Minibinder variants against a Staphylococcaceae winged helix-turn-helix regulator

The target is a winged helix-turn-helix transcriptional regulator from Staphylococcaceae.

Target sequence: MSKINLNYGKCNDTIKNGCPIELVLRVLGGKWKGIIIDALQYSPSYYNQLHRDIEGISRKVLTEQLFDLENYGIVSRSEINHRPKKVLYQLTEKGQEVYFLVGKINDILKIMH

Starting binder sequence: SNRLRRDMREALALFRRLFPEEYAAALADPELARFAAYLEENPDEPDSPEVQRELERDFIGFLRRAAREILRAQ

Computed backbone of the complex, before any changes:
Amino acid sequence: MSKINLNYGKCNDTIKNGCPIELVLRVLGGKWKGIIIDALQYSPSYYNQLHRDIEGISRKVLTEQLFDLENYGIVSRSEINHRPKKVLYQLTEKGQEVYFLVGKINDILKIMH
Amino acid sequence: SNRLRRDMREALALFRRLFPEEYAAALADPELARFAAYLEENPDEPDSPEVQRELERDFIGFLRRAAREILRAQ
């Protein structure tokens, strides 16, 4: 699996007319979706683990973002029948490819300079 | 020598596979269709600096148009 690291909080200031990586992230529906995808790139994660690992995200926003990502087919969820009940999230095959595409675009933009 | 062209071709191929309807809509723009066609060419000599700058400009244009098409489809 690619070692692509999405530095979502920063954009290349040398690119005029906007940040191309930001444009791709707008397609995903905001900065949080990219951060969530990055957090899931190596292994599945439980809801509470995601919340702890993603600094600054509220539970409401995390839930909304995960719902959107599931609807887009980028993330899948599995309910673990356990006490207490836990929900496991992971990237789908499409989600892994979206992550790779974003990384490839970022690498191309760096090469252009 | 032609690494930039090859990498752009691979990115467009991935985009087409992931977002086929949006890709097709973006290429309805003749400039972007010409850009995609240029990426498929296999020249014997490296792209000139002028050609490289044109490809860079067109790649950014493609990203912006493709992103718009994905948002419209939502």
């Amino acid at each position: 699996m690619s070692k692509i690291n999405l530095n979502y909080g920063k954009c290349n200031d040398t690119i005029k007319n906007g940040c191309p990586i930001e444009l791709v992230l707008r397609v995903l529906g905001g900065k949080w979706k990219g951060i969530i995808i990055d957090a899931l790139q190596y292994s599945p994660s439980y809801y509470n683990q995601l919340h702890r690992d993603i600094e600054g995200i509220s539970r409401k926003v995390l839930t909304e973002q995960l719902f959107d990502l599931e609807n887009y087919g980028i993330v899948s969820r599995s309910e673990i029948n356990h006490r207490p009940k836990k929900v496991l999230y992971q990237l789908t095959e499409k989600g892994q490819e979206v992550y790779f595409l974003v990384g490839k675009i970022n690498d191309i933009l760096k090469i252009m300079h | 020598s032609n690494r930039l062209r090859r990498d752009m071709r691979e990115a467009l191929a991935l985009f087409r596979r992931l977002f086929p309807e949006e890709y097709a809509a973006a290429l309805a723009d003749p400039e972007l269709a010409r850009f995609a066609a240029y990426l498929e060419e296999n020249p014997d000599e490296p792209d000139s600096p002028e050609v490289q700058r044109e490809l860079e400009r067109d790649f950014i244009g493609f990203l912006r148009r493709a992103a718009r098409e994905i948002l419209r489809a939502q």

All structures and effects on binding here are a model's predictions, presumably reasonable but not measured.

The first variant, F15N, E56G and F59R, is predicted to be very unfavorable for binding compared with the starting binder, which remains the parent sequence. Originally, the binder's Phe15, Glu56 and Phe59 rest against target Leu101, Met112 and Ile108, respectively. The variant cannot be placed reliably on the target, plausibly because two aromatic rings on a nonpolar surface give way to polar groups, while glycine may loosen helix 4.

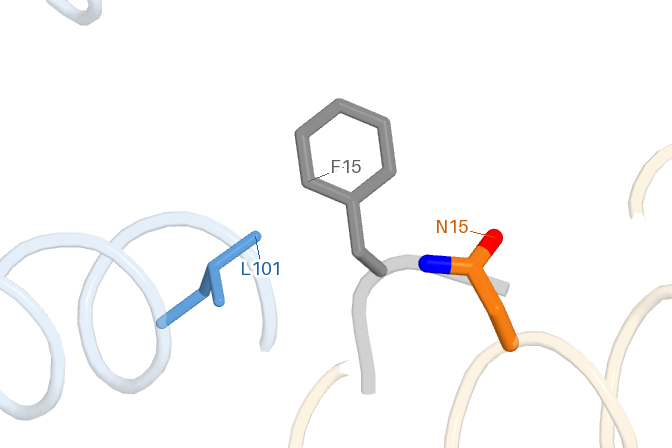
F15N beside target Leu101, overlaid on the parent's pose, with the old side chain gray, the new one orange and target residues blue. Each close-up shows one of several predicted models, with close polar atoms joined by dashes; a bond that most other predictions lack is treated as absent in the text.

With E45Q, D58H and G61R introduced, predicted affinity holds about steady, and the parent sequence is kept. Binder position 45 lies in a loop and positions 58 and 61 in helix 4. None has a lasting contact with the target before or after, which probably explains why their charges can change.

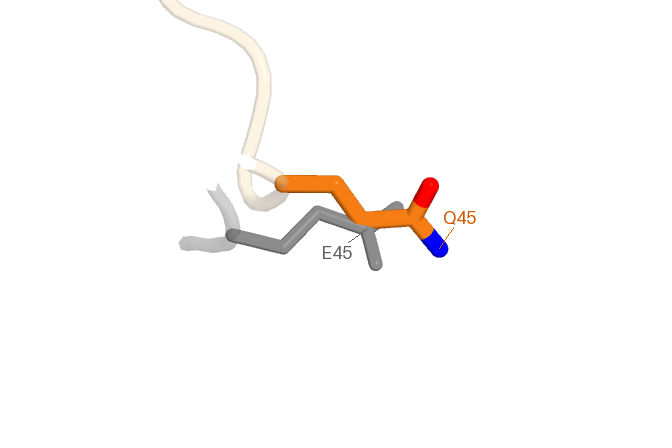
E45Q, with no target residue near enough to be drawn.

For A11V with Q74M, modelled binding improves, and this variant becomes the parent sequence. In helix 1, Ala11 only grazes the target, whereas the larger Val11 sits against target Lys104 and Ile105. At the binder's C-terminus, Met74 trades glutamine's hydrogen bonds to target Tyr72 and the Val27 backbone for packing against Lys33 and Tyr72. Binder Ala67 also meets target Val27. Fuller nonpolar packing is a likely reason, though neither mutation is tested alone.

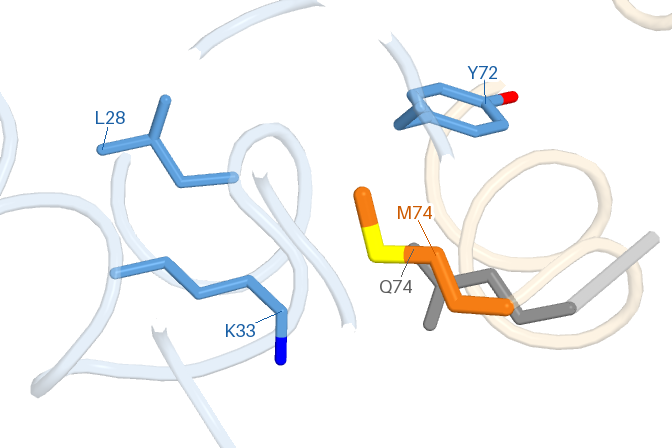
Q74M with target Leu28, Lys33 and Tyr72, the old binder overlaid on the new pose.

Following D7V and F59M, the target is expected to be bound less well than by the parent sequence, so both are dropped. Both positions still touch target Ile108, and binder Arg3 and Leu4 even gain contact with target Ile111, so the contacts do not explain the loss. Aspartate may suit the nearby target Lys104 better than valine does, or flexible methionine may replace the ring poorly.

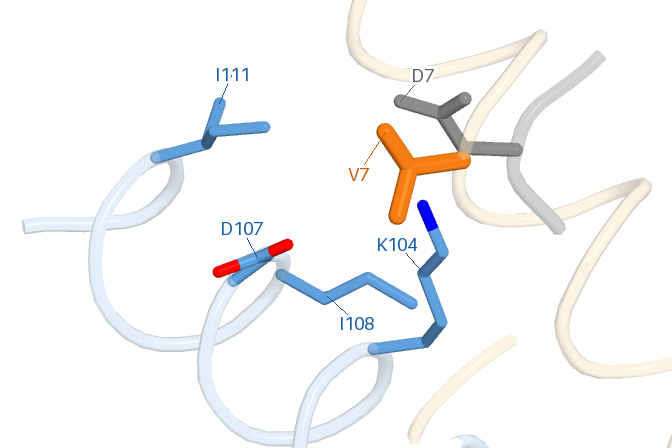
D7V with target Lys104, Asp107, Ile108 and Ile111.

The prediction is that F15D, I60T and L63V greatly weaken binding, and they are discarded. In the parent sequence, Phe15 covers target Val27, Leu101 and Ile105, Ile60 meets target Leu23 and Met112, and Leu63 meets target Ile105 and Leu109. No dependable binding mode emerges for the variant. A charge facing this greasy patch, together with smaller side chains on helix 4, probably undermines the core of the interface.

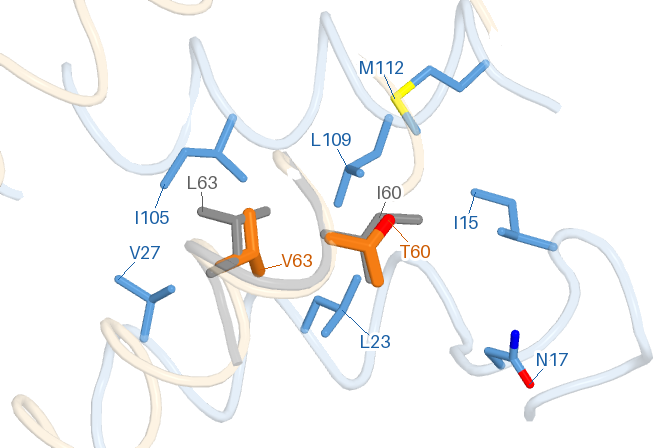
L63V and I60T overlaid on the parent's pose, near target Leu23, Val27, Ile105, Leu109 and Met112.

As far as predicted binding goes, M8V, R64L and A67N are neutral, and they are not carried forward. Binder Val8 still touches target Ile108. Leu64 stays on target Leu23 and removes a positive charge near target Arg26, but gives up a hydrogen bond to the target's Asn17 backbone. Asn67 adds hydrogen bonds to the backbone of target Arg26 and Val27, while binder Phe15 loses target Leu101. The gains and losses may simply cancel.

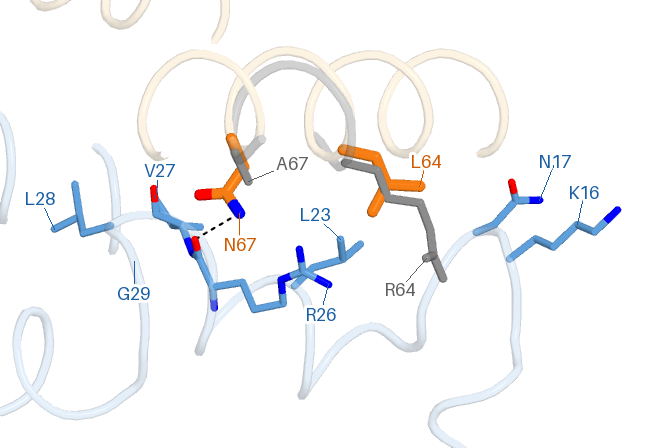
A67N and R64L with target residues including Asn17, Leu23, Arg26 and Val27.

The combination of P46E, V51T and L71E is computed to be favorable and becomes the parent sequence. On helix 4, Leu71 lies against target Gly29, whereas Glu71 forms a salt bridge with target Arg26. Binder Val11 also picks up target Leu101. Positions 46 and 51 have no persistent target contact in either form, so the new charge pair is the most visible explanation, although indirect effects of the other two mutations cannot be excluded.

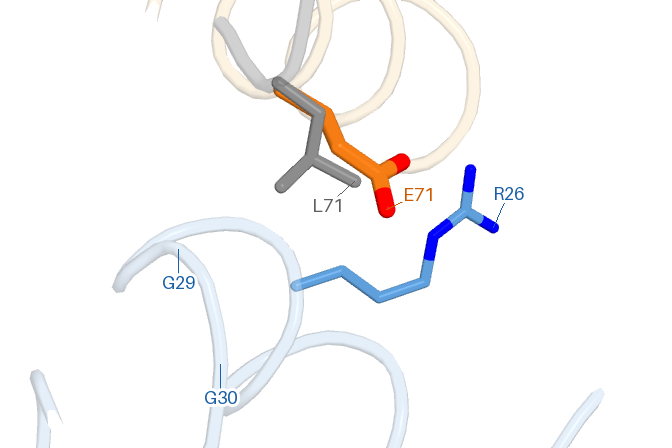
L71E with target Arg26, Gly29 and Gly30.

With A66M and I70R introduced, modelled affinity is about unchanged, and the parent sequence stays. Position 66 does not engage the target. Where Ile70 only brushes target Val27, Arg70 lies along it and hydrogen bonds to its backbone. Binder Phe15 and Met74 gain target Ile105 and Gly29, respectively. Perhaps offsetting this, binder Phe19 leaves target Tyr72 and Val98, and binder Glu22 loses its hydrogen bond to that tyrosine.

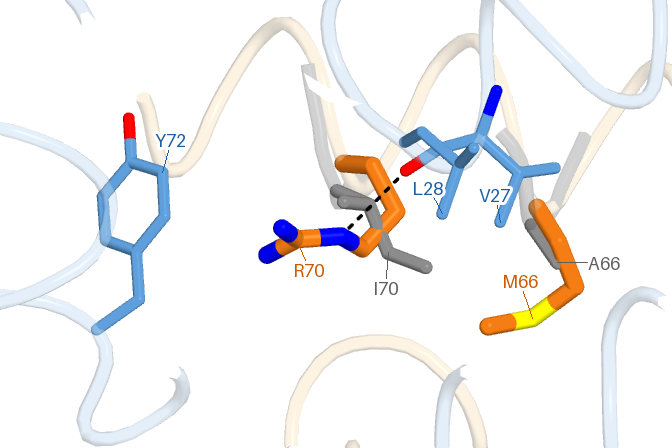
I70R and A66M with target Val27, Leu28 and Tyr72.

For R3E with A37R, predicted binding holds, and neither mutation is retained. Position 3 in helix 1 and position 37 in helix 3 make no sustained contact with the target in either design, so reversing one charge and adding another seems to matter little.

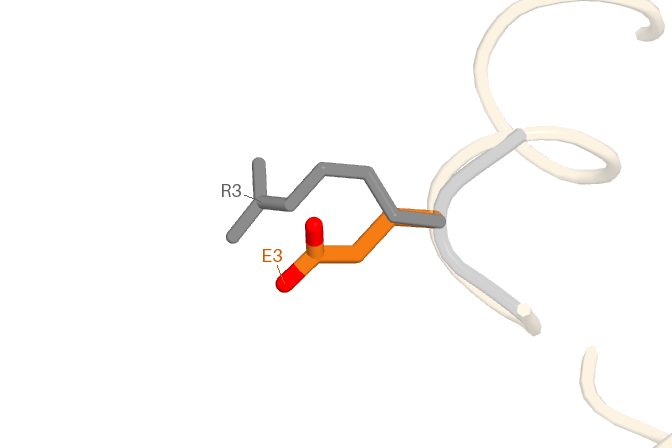
R3E, with no target residue within drawing range.

Following L14N, R17D and M74Y, the target is expected to be bound far more weakly than by the parent sequence, which is kept. Before mutation, binder Leu14 lies on target Phe100 and Leu101, Arg17 pairs with target Glu97, and Met74 touches target Lys33 and Tyr72. The variant's placement is too uncertain to interpret. Asparagine presumably suits the nonpolar patch poorly and aspartate would repel Glu97, while the effect of the new tyrosine cannot be separated out.

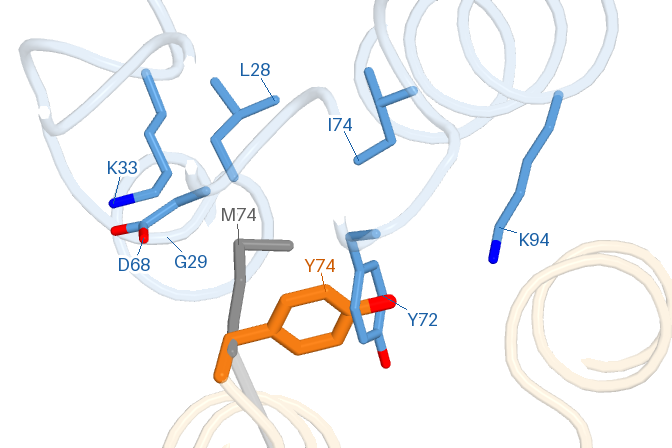
M74Y overlaid on the parent's pose, with target residues including Gly29, Lys33 and Tyr72.

The prediction is that V11L and F59Y weaken binding substantially, so neither is kept. Binder Leu11 retains valine's contacts with target Leu101, Lys104 and Ile105 and adds Ile108. Binder Tyr59 stays on Ile108 but exchanges target Leu109 for Met112. These contacts hardly account for so large a loss. Leucine may be too bulky for a space that valine fills, or the tyrosine hydroxyl may sit badly among nonpolar neighbors.

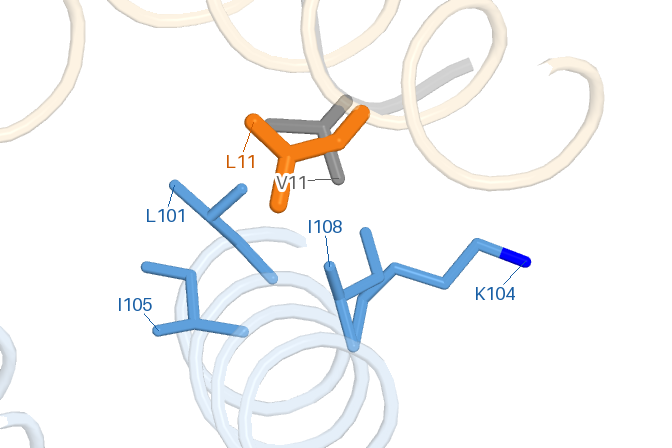
V11L with target Leu101, Lys104, Ile105 and Ile108.

As far as modelled binding goes, M8L, A66M and I70R are beneficial, and they enter the parent sequence. Arg70 again hydrogen bonds to the backbone of target Val27, a residue that Met66 just skims. Binder Arg3 gains target Ile111, Val11 gains target Ile108, and Phe19 shifts from target Tyr72 and Val98 to Val27, while binder Glu22 loses its bond to Tyr72. Since A66M and I70R were neutral on the same parent, M8L appears to make the difference, at least in their company. Leucine touches target Ile108 just as methionine does, but its branched shape may seat helix 1 better.

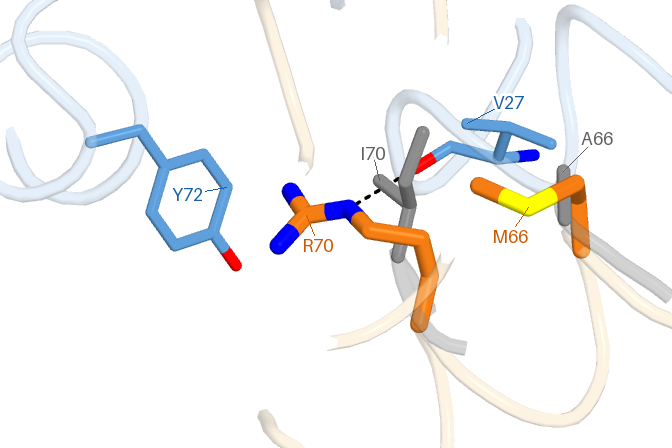
I70R and A66M with target Val27 and Tyr72.

The set F19Y, R68D and R70I is predicted to be unfavorable and is dropped. Binder Asp68 forms a salt bridge with target Arg26, which Arg68 scarcely reaches. However, Ile70 cannot make arginine's hydrogen bond to the target's Val27 backbone, and in the binder's loop Tyr19 only grazes Val27, where phenylalanine sits firmly. Binder Arg3 and Glu56 also lose target Ile111 and His113. The added charge pair and some new packing on target Ile105 and Leu109 apparently do not compensate.

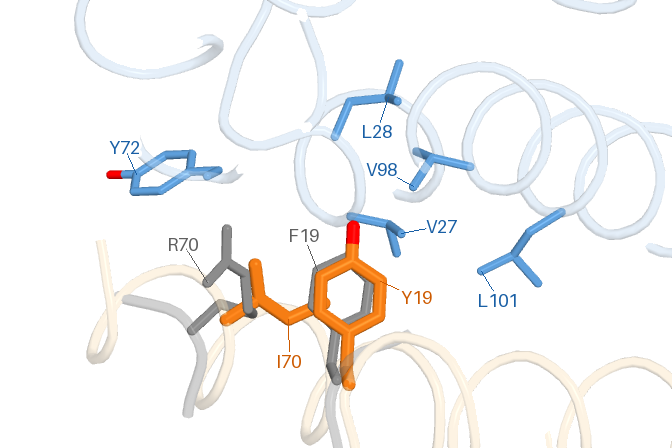
F19Y and R70I with target Val27, Leu28, Tyr72, Val98 and Leu101.

With E56H and E71A introduced, computed affinity falls, and the parent sequence is unchanged. Binder Glu56 lies against target Met112 and His113 and hydrogen bonds to the latter's backbone, while His56 makes only glancing contact with target Ile108 and Leu109. Ala71 gives up the salt bridge to target Arg26. Helix 4 thus loses two polar anchors, and either could be responsible.

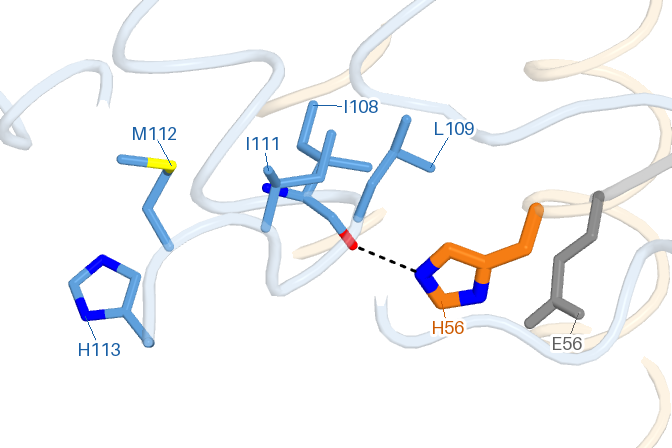
E56H with target Ile108, Leu109, Ile111, Met112 and His113.

For L63M with R70I, predicted binding worsens, and the pair is set aside. Binder Leu63 rests on target Pro20 and Leu23, whereas methionine reaches Val27 and Ile105. Ile70 again lacks the hydrogen bond to the target backbone. Binder Phe19 and Glu22 return to target Tyr72, while contacts with target Ile111 and His113 disappear, suggesting a less favorable seating of the whole binder.

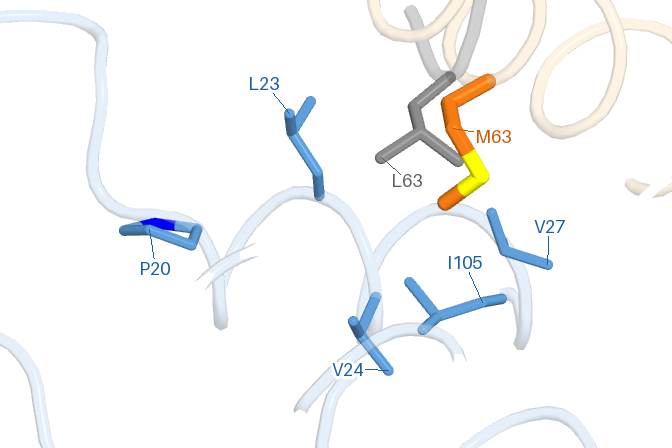
L63M with target Pro20, Leu23, Val24, Val27 and Ile105.

Following L8P, F15V and L18A, the target is expected to be bound much less well than by the parent sequence, which stands. In the parent's helix 1, Leu8 meets target Ile108, Phe15 covers target Val27, Leu101 and Ile105, and Leu18 meets target Glu97, Val98 and Leu101. The variant yields no trustworthy complex. Proline probably distorts the helix, and the two smaller side chains would leave nonpolar surface uncovered.

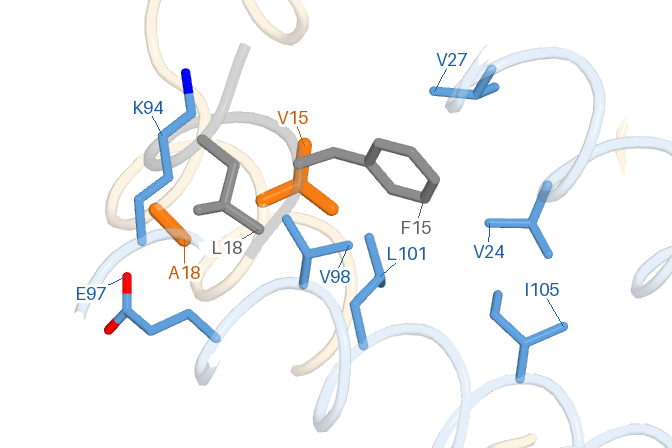
F15V and L18A overlaid on the parent's pose, near target Val27, Glu97, Val98, Leu101 and Ile105.

The prediction is that R70I and M74Q, both returns to starting residues, greatly weaken binding, and they are not adopted. Ile70 loses the backbone hydrogen bond and hardly reaches target Val27. Gln74 hydrogen bonds to target Tyr72 but lacks methionine's contact with target Gly29, and binder Arg3, Phe19 and Glu56 lose contacts too. Every variant containing R70I fares worse, which suggests that arginine matters in this parent, though that mutation is never made alone.

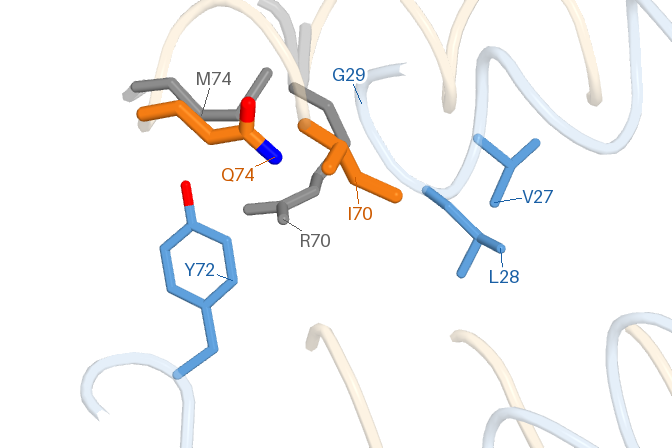
M74Q and R70I with target Val27, Leu28, Gly29 and Tyr72.

The best design overall carries M8L, A11V, P46E, V51T, A66M, I70R, L71E and Q74M. It is predicted to bind far better than the starting binder, with a confidently modelled interface.

Final binder sequence: SNRLRRDLREVLALFRRLFPEEYAAALADPELARFAAYLEENPDEEDSPETQRELERDFIGFLRRMARERERAM

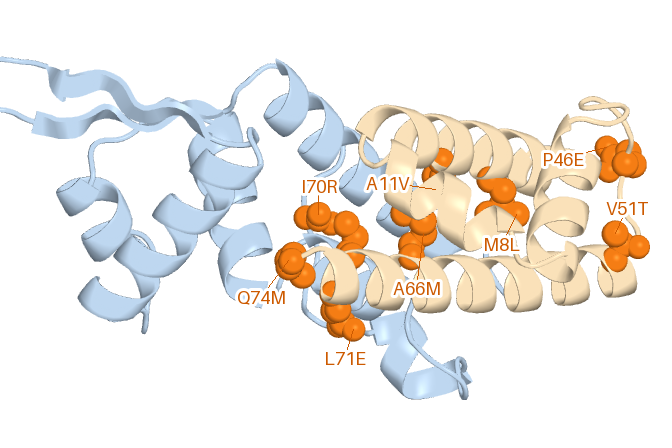
The whole final complex, with the target pale blue, the binder pale orange and side chains that differ from the start as orange spheres.

The predictions favor a binder that covers the target's nonpolar surface around Leu23, Val27, Leu101, Ile105 and Ile108 with two helices. On binder helix 1, that means leucines at 8, 14 and 18, a compact valine at 11 and phenylalanine at 15, followed by Phe19 in the loop. Helix 4 contributes Phe59 and Leu63, and the terminal Met74 lies against target Tyr72.

Around this core, they favor matched polar partners. Binder Asp7 and Glu10 pair with target Lys104, Arg17 with target Glu97, and Glu71 with target Arg26. Binder Glu56, Arg64 and Arg70 hydrogen bond to the target backbone at His113, Asn17 and Val27, respectively. Positions away from the target, such as 37, 45, 58 and 61, appear tolerant.

The predictions argue against polar or smaller replacements for the large core residues, proline in helix 1, and removal of the polar anchors. Extra bulk at 11 and 59 together is also disfavored, even though it adds contact. Because the mutations come in groups, most of these single-position preferences remain inferences.